# Mutating a minibinder against a fungal rhamnose mutarotase

The target is a fungal rhamnose mutarotase: MPETRRIGQIIRLKPECLQAYKDCHAAAWPAVLKQIKDCNISDYSIYFDDRSYTLFATMKWTGTDFEADMESMKANPEVRRWWEMTDSMQETLVDGSTGSTDSKGWWKDLEEVFRCE

The starting minibinder is: DLEQQIQRIQQRADRYFQQFRRLNRQLEQQVRQFRQRNSRKGKGSRKGSRRVAQQERQLQQRYRQRLQEILRQQQRLEEELAALRQQRAAQD

Folding the sequences together gives this model.
Amino acid sequence: MPETRRIGQIIRLKPECLQAYKDCHAAAWPAVLKQIKDCNISDYSIYFDDRSYTLFATMKWTGTDFEADMESMKANPEVRRWWEMTDSMQETLVDGSTGSTDSKGWWKDLEEVFRCE
Amino acid sequence: DLEQQIQRIQQRADRYFQQFRRLNRQLEQQVRQFRQRNSRKGKGSRKGSRRVAQQERQLQQRYRQRLQEILRQQQRLEEELAALRQQRAAQD
Repeated sequence: MPETRRIGQIIRLKPECLQAYKDCHAAAWPAVLKQIKDCNISDYSIYFDDRSYTLFATMKWTGTDFEADMESMKANPEVRRWWEMTDSMQETLVDGSTGSTDSKGWWKDLEEVFRCE
Repeated sequence: DLEQQIQRIQQRADRYFQQFRRLNRQLEQQVRQFRQRNSRKGKGSRKGSRRVAQQERQLQQRYRQRLQEILRQQQRLEEELAALRQQRAAQD
């Protein structure tokens, strides 16, 4: 049986990059969208808070091997190019991280405190 | 031939990515320097404050328009790459 993992994450957005960030996500690259689907990710949303300039991401993972799916995503050259662009618009909350491919992570993972099925 | 087309389009997309990164850094630097230079000029004057705010908006707008064009061109090339890669896979 596949299991549902729900993921919540935050990162800061550089204030001068807001419009560029919105523009690139309005027409995300086909190869990136395909990789997200191939890695069993769905219901992927990013929300923006204009008071703190914080991006909030939520998604569901419904695969069988989470670590393998995440390694597959990191190995995709198009995803890496996409992340280089989007990482450049963000300020990480993860000390010492150099980007989305860093083993420390780039977006900060949040604790789930409530779920209603 | 198909492999060469993919490599050529990839190189063009890479050039747009580098332009995007450079311009985004320039915008960040220009806005920071503009704000530092003008942190005191609008103090106590409504006319001066409005002029400075207008100047900053015009600066940001010029960079945002350039960045938006780069993103549009990059998106077009990434769509072309996706089509070419699908064609390559079908030949196998």

All structures and changes in binding described here are computed predictions, not measurements.

Round 1. Incorporating L71→S is predicted to reduce affinity relative to the reference, meaning the best design so far, which here is the starting one. L71, on the binder's second helix, rests against target A20, D23, C24 and M85. Serine is much smaller and polar, and may leave this mostly nonpolar patch uncovered. The variant cannot be placed on the target with confidence, so that explanation is tentative. L71 stays.

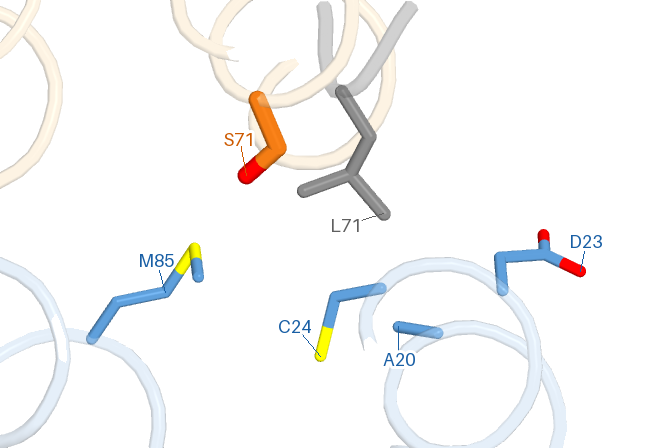
L71→S beside target A20, D23, C24 and M85, with the old side chain in gray, the new one in orange and target residues in blue. Only one of the repeated predictions is pictured each time, with dashes for its possible hydrogen bonds; the text counts only contacts that most of the models share.

Round 2. Where E28→Y and Q68→K are made together, the binder's predicted affinity is roughly preserved. On the first helix, tyrosine gives up E28's salt bridge with target K14 but also removes a negative charge near target E16. On the second, lysine still touches target D23 but lacks Q68's hydrogen bond to it. Gains and losses may cancel, or neither mutation may matter much. Neither is kept.

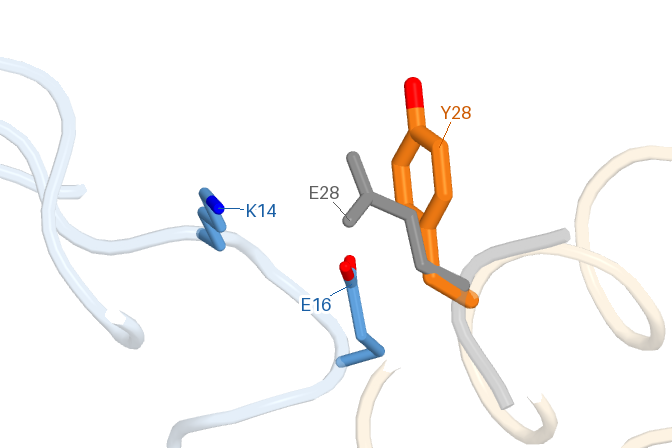
E28→Y with target K14 and E16.

Round 3. F20→W versus the reference: in predicted binding, the advantage goes to the variant. F20, on the first helix, lies against target A20, M85 and M89. Tryptophan keeps both methionines and reaches C24 in place of A20, and its broader ring probably covers these sulfur-containing side chains more fully. Elsewhere, binder R35 meets target P15 and binder Q75 gains a hydrogen bond to the backbone of target A28, while binder Q68 loses its bond to target D23. W20 is carried forward.

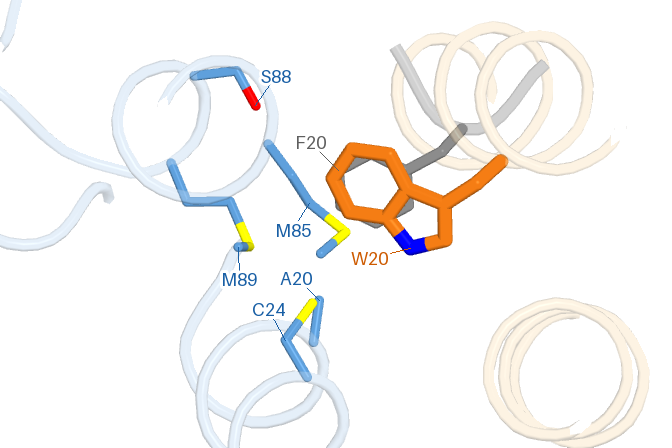
F20→W among target A20, C24, M85, S88 and M89.

Round 4. When introduced into this binder, Q75→Y has little effect on predicted binding. Q75, on the second helix, touches target A27 and hydrogen-bonds to the A28 backbone. Tyrosine forgoes that bond and spreads over target A27, A28, W29 and P30, while binder E79 loses touch with P30. The wider footprint brings no evident net benefit, and the reference is unchanged.

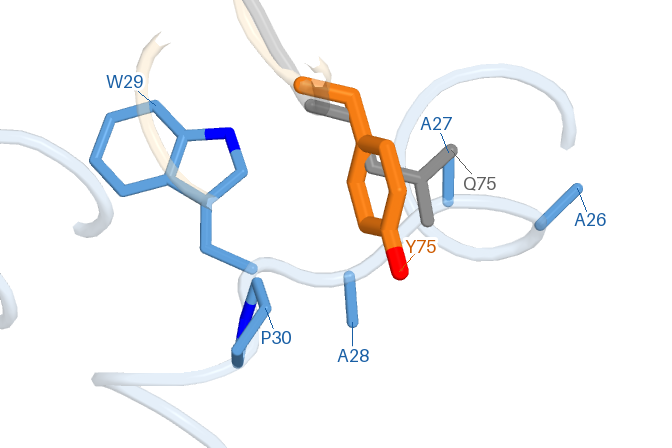
Q75→Y along the target stretch from A26 to P30.

Round 5. With R64→H and L81→I, both on the second helix, predicted binding worsens sharply. R64 lies against target Q19 and forms a salt bridge with D23, which the shorter, mostly neutral histidine is unlikely to reproduce. L81 only grazes target E78, but isoleucine branches close to the backbone and suits a helix less well. No reliable bound arrangement emerges, and the damage cannot be assigned to either mutation. Both are dropped.

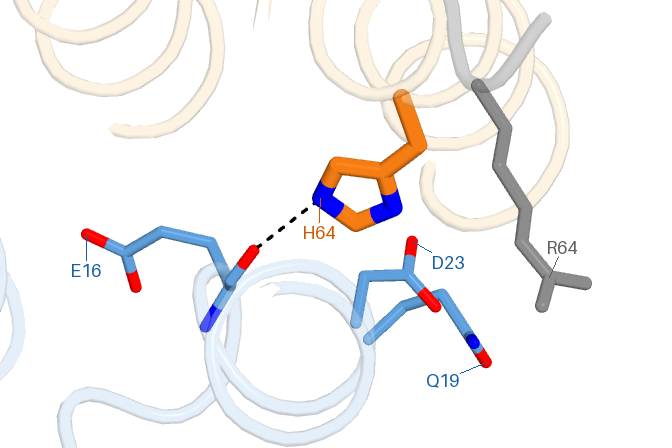
R64→H near target E16, Q19 and D23.

Round 6. In the Q75→F variant, the bond with the target is predicted to be about as strong as in the reference. Phenylalanine contacts target A27, A28 and P30, but its side chain cannot make glutamine's hydrogen bond to the A28 backbone. As with tyrosine, exchanging a polar interaction for ring contact appears to be an even trade. Q75 stays.

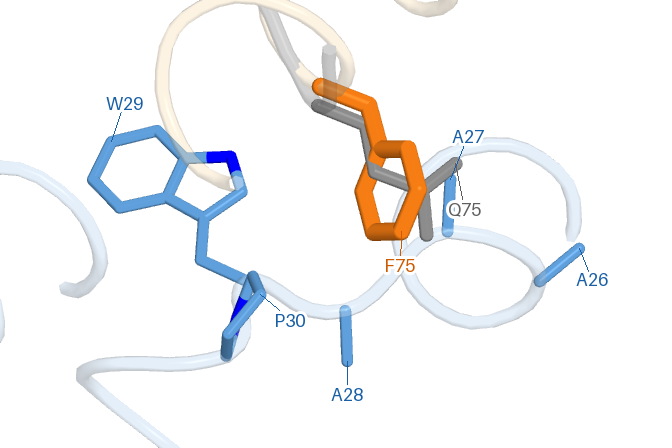
Q75→F beside target A26, A27, A28, W29 and P30.

Round 7. Incorporating Q75→E is not expected to alter affinity appreciably. Glutamate retains the contact with target A27 and loses the bond to the A28 backbone, having no amide hydrogen to donate. Since no ring compensates here, that bond probably contributes little, and the position looks tolerant of very different side chains. The mutation is not kept.

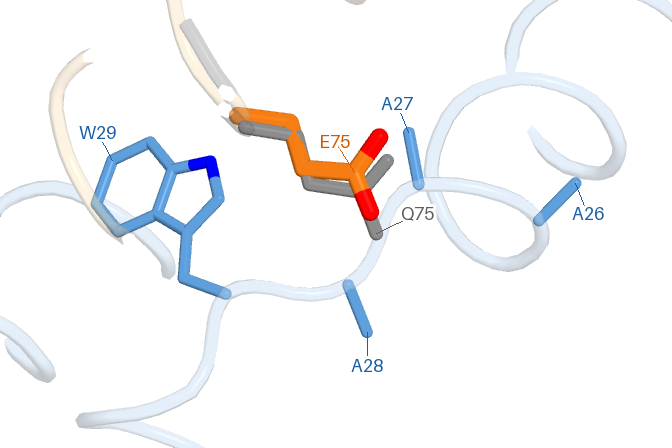
Q75→E beside target A26, A27, A28 and W29.

Round 8. Where L71→Y is made, predicted affinity falls. In the reference, L71 touches target D23 and C24. Tyrosine contacts target C24 and M85, and hydrogen-bonds to W29 and to the backbone of C24 and A27. Binder R21, E28 and Q60 gain contacts too, but binder R32 loses a salt bridge with target E16, and binder E28 and R35 part from target C17 and P15, respectively. The bulky ring may win its local bonds at the expense of the fit elsewhere. L71 is retained.

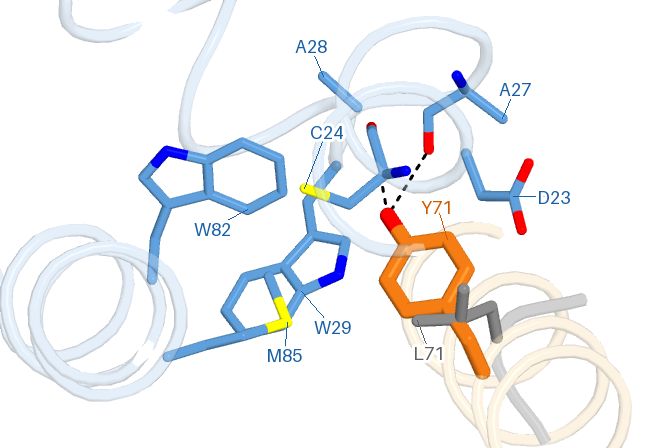
L71→Y among target D23, C24, A27, A28, W29, W82 and M85.

Round 9. R21→A versus the reference: predicted binding is essentially a tie. R21, on the first helix, forms a salt bridge with target E84, whereas alanine makes no lasting contact. Surface salt bridges often yield little because water already stabilizes both charges, which may be the case here. R21 remains.

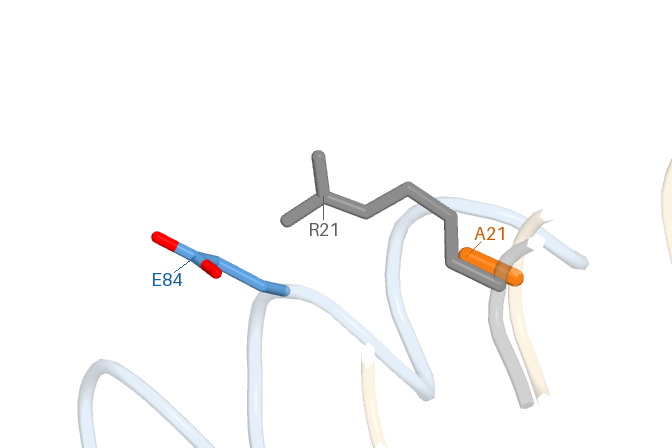
R21→A opposite target E84.

Round 10. When introduced into this binder, L81→Y is predicted to impair binding. Leucine only brushes target E78, while tyrosine settles against it. Binder R85, one helical turn away, loses its contact and salt bridge with that glutamate. The ring may be too bulky for this spot, though the contacts do not establish the cause. The mutation is discarded.

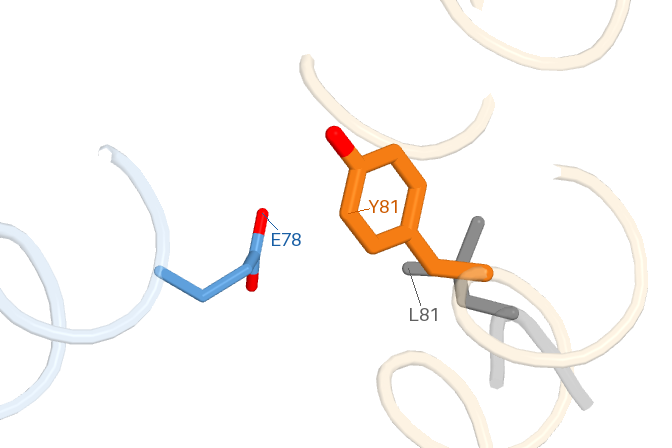
L81→Y next to target E78.

Round 11. With F17→Y, predicted binding holds about level. F17, on the first helix, lies against target E84 and M85. Tyrosine instead leans on target R81 and hydrogen-bonds to E84 through its added hydroxyl. The binder shifts, so that its W20 leaves target M89 for E84 and S88, and its E28 draws away from target E16. Either aromatic ring seems acceptable, and F17 stays.

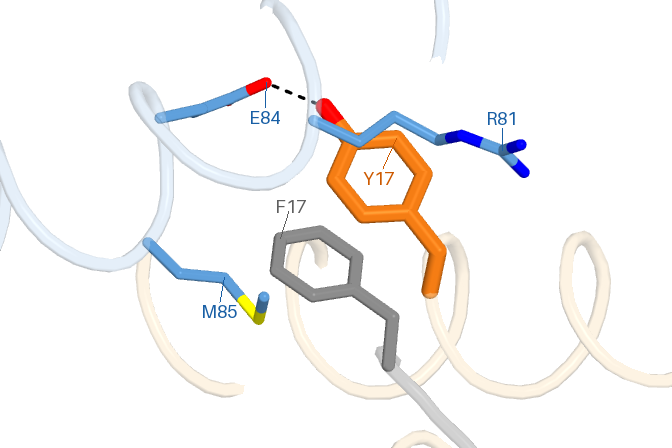
F17→Y with target R81, E84 and M85.

Round 12. In the variant carrying D14→E and A82→F, the bond with the target is predicted to be stronger than in the reference. On the first helix, D14's salt bridge with target R81 gives way to a glancing contact. On the second, alanine scarcely reaches target P30, whereas phenylalanine covers P30, A31 and K34. A ring suits proline, alanine and the hydrocarbon stem of lysine, so the newly buried surface is a plausible explanation, although neither mutation is tested alone. Both are carried forward.

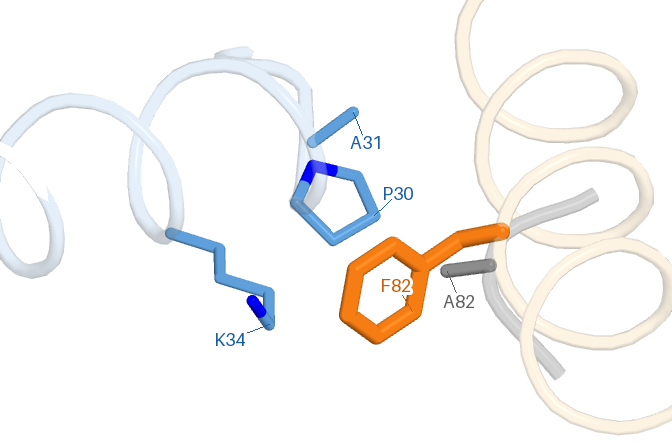
A82→F against target P30, A31 and K34.

Round 13. Incorporating L81→Y into this updated reference is predicted to reduce affinity. Tyrosine again turns a marginal contact with target E78 into a fuller one, and binder Q75 picks up target W29. This time binder R85 shows no loss, so its broken salt bridge in round 10 cannot account for both results. The contacts leave the penalty unexplained, and L81 stays.

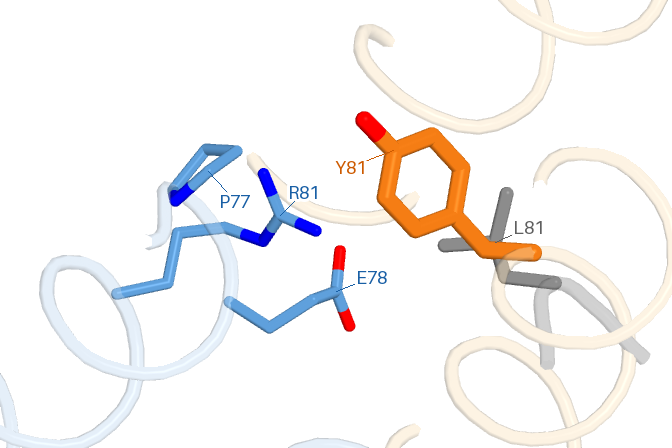
L81→Y near target P77, E78 and R81.

Round 14. Where E28→F is made, predicted affinity is largely preserved. Phenylalanine keeps glutamate's contacts with target E16 and C17, shedding both the salt bridge to K14 and the like-charge repulsion from E16. This resembles round 2 and suggests that a negative charge between these opposite target charges is worth little overall. E28 remains.

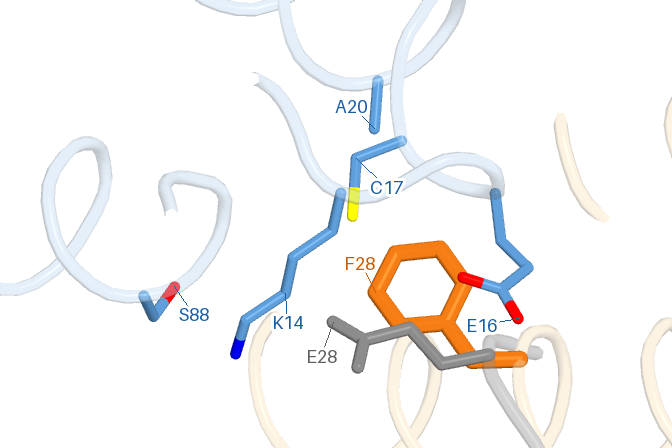
E28→F with target K14, E16, C17, A20 and S88.

Round 15. V31→L versus the reference: neither has a clear advantage in predicted binding. Valine and leucine at this first-helix position both touch target E16. The extra carbon finds no new partner, and a charged glutamate probably offers it little surface to bury. The reference stands.

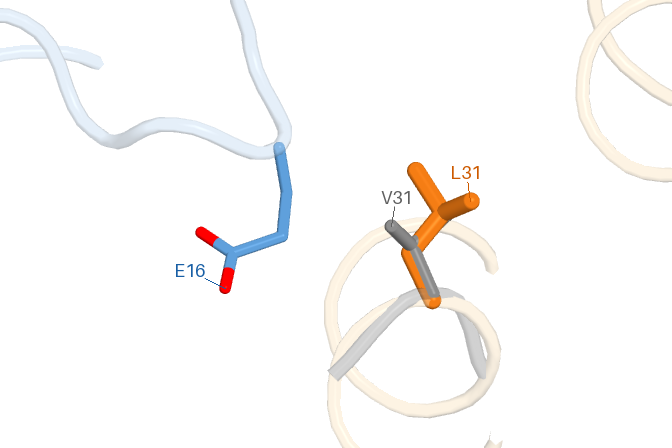
V31→L next to target E16.

Round 16. When introduced into this binder, L71→N is predicted to improve binding. Leucine contacts target D23 and C24, whereas asparagine rests against M85, and the whole binder repositions. Binder F17 moves from target M85 to R81, binder W20 leaves target M89 for E84 and S88, and binder E28 is no longer close to the like charge of target E16. Asparagine, similar to leucine in size but polar, may permit a seating that serine and tyrosine do not, though those were tried in earlier references. A similar shift brings no gain in round 11, so the explanation is incomplete. N71 is carried forward.

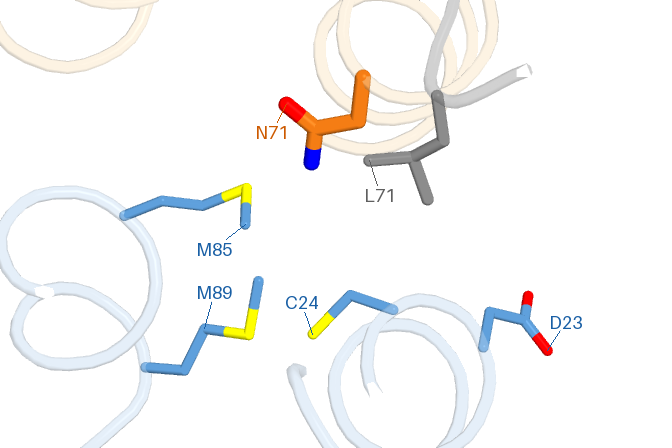
L71→N among target D23, C24, M85 and M89.

Round 17. With Q10→D, predicted binding holds roughly steady. Q10, on the first helix, has no persistent partner in the reference. Aspartate forms a salt bridge and a backbone hydrogen bond with target R81, but also approaches the negative charge of target E78. The binder's own E78 gains a salt bridge to target R81, while its Q75 loses target A27. These effects may offset one another, and Q10 stays.

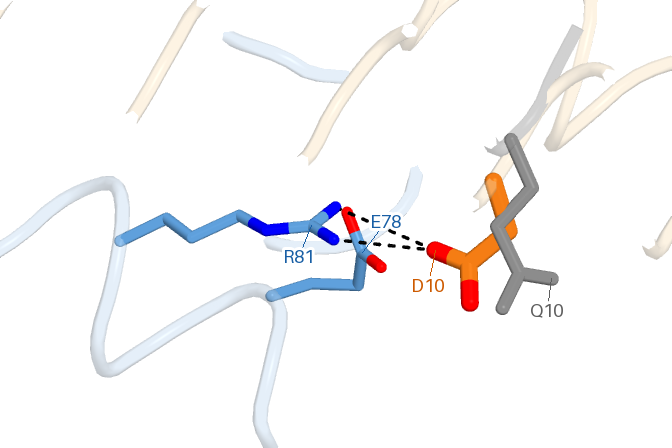
Q10→D with target E78 and R81.

Round 18. In the variant carrying F17→Q and E78→M, the bond with the target is predicted to be weaker than in the reference. F17's ring lies against target R81 and E84, while glutamine hydrogen-bonds to the R81 backbone and touches M85. On the second helix, methionine keeps the contact with target W29 and removes the repulsion between binder E78 and target E78. However, binder N71 loses target M85, and binder Q75 loses target W29. Removing the ring may outweigh the electrostatic relief, but the two mutations are not tested separately. Neither is kept.

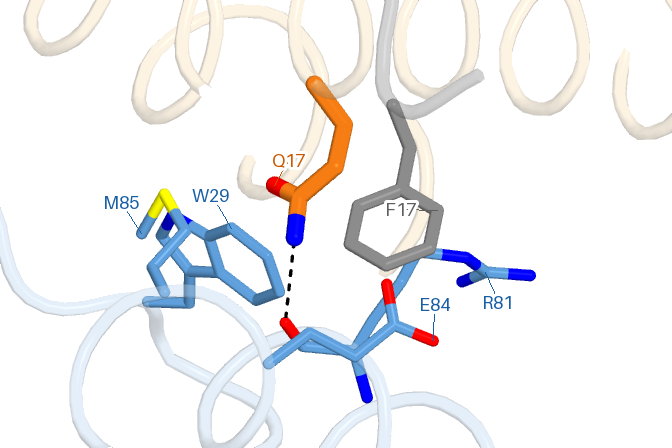
F17→Q with target W29, R81, E84 and M85.

The best design is the reference from round 16, which carries D14→E, F20→W, L71→N and A82→F. It is predicted to bind far better than the starting design, and its interface is modelled with confidence.

Its sequence is: DLEQQIQRIQQRAERYFQQWRRLNRQLEQQVRQFRQRNSRKGKGSRKGSRRVAQQERQLQQRYRQRLQEINRQQQRLEEELFALRQQRAAQD

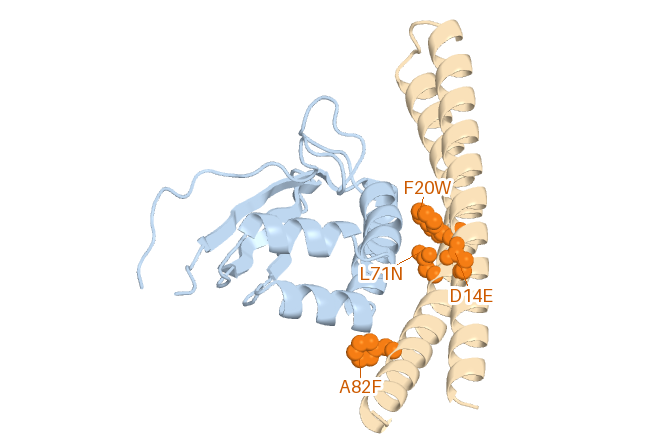
The final complex, with the target in pale blue, the binder in pale orange and side chains that differ from the start as orange spheres.

Against this target, the predictions favor aromatic side chains at the main packing sites. Tryptophan at binder position 20 covers target E84, M85 and S88, and phenylalanine at 17 lies over target R81 and E84, with tyrosine a comparable alternative. Phenylalanine at 82 covers target P30, A31 and K34, though its predicted benefit is seen only together with D14→E. At binder position 71, next to target M85, the predictions favor the mid-sized, polar asparagine over leucine, and leucine over serine or tyrosine.

Polar partners complete the modelled interface. Binder E14 pairs with target R81, binder R64 with target E16 and binder R85 with target E78, while binder Q60 and Q68 hydrogen-bond to target E16 and D23, respectively. Their individual worth is not established, and binder R21's salt bridge to target E84 appears dispensable. Binder positions 10, 28, 31 and 75 accept the substitutions tried with little predicted change.

Besides serine or tyrosine at 71, the predictions argue against tyrosine at 81, R64→H combined with L81→I, and F17→Q combined with E78→M. They favor side chains that fit the target's exposed nonpolar surface and let both helices sit well, while an extra hydrogen bond or salt bridge alone is no assurance of a gain.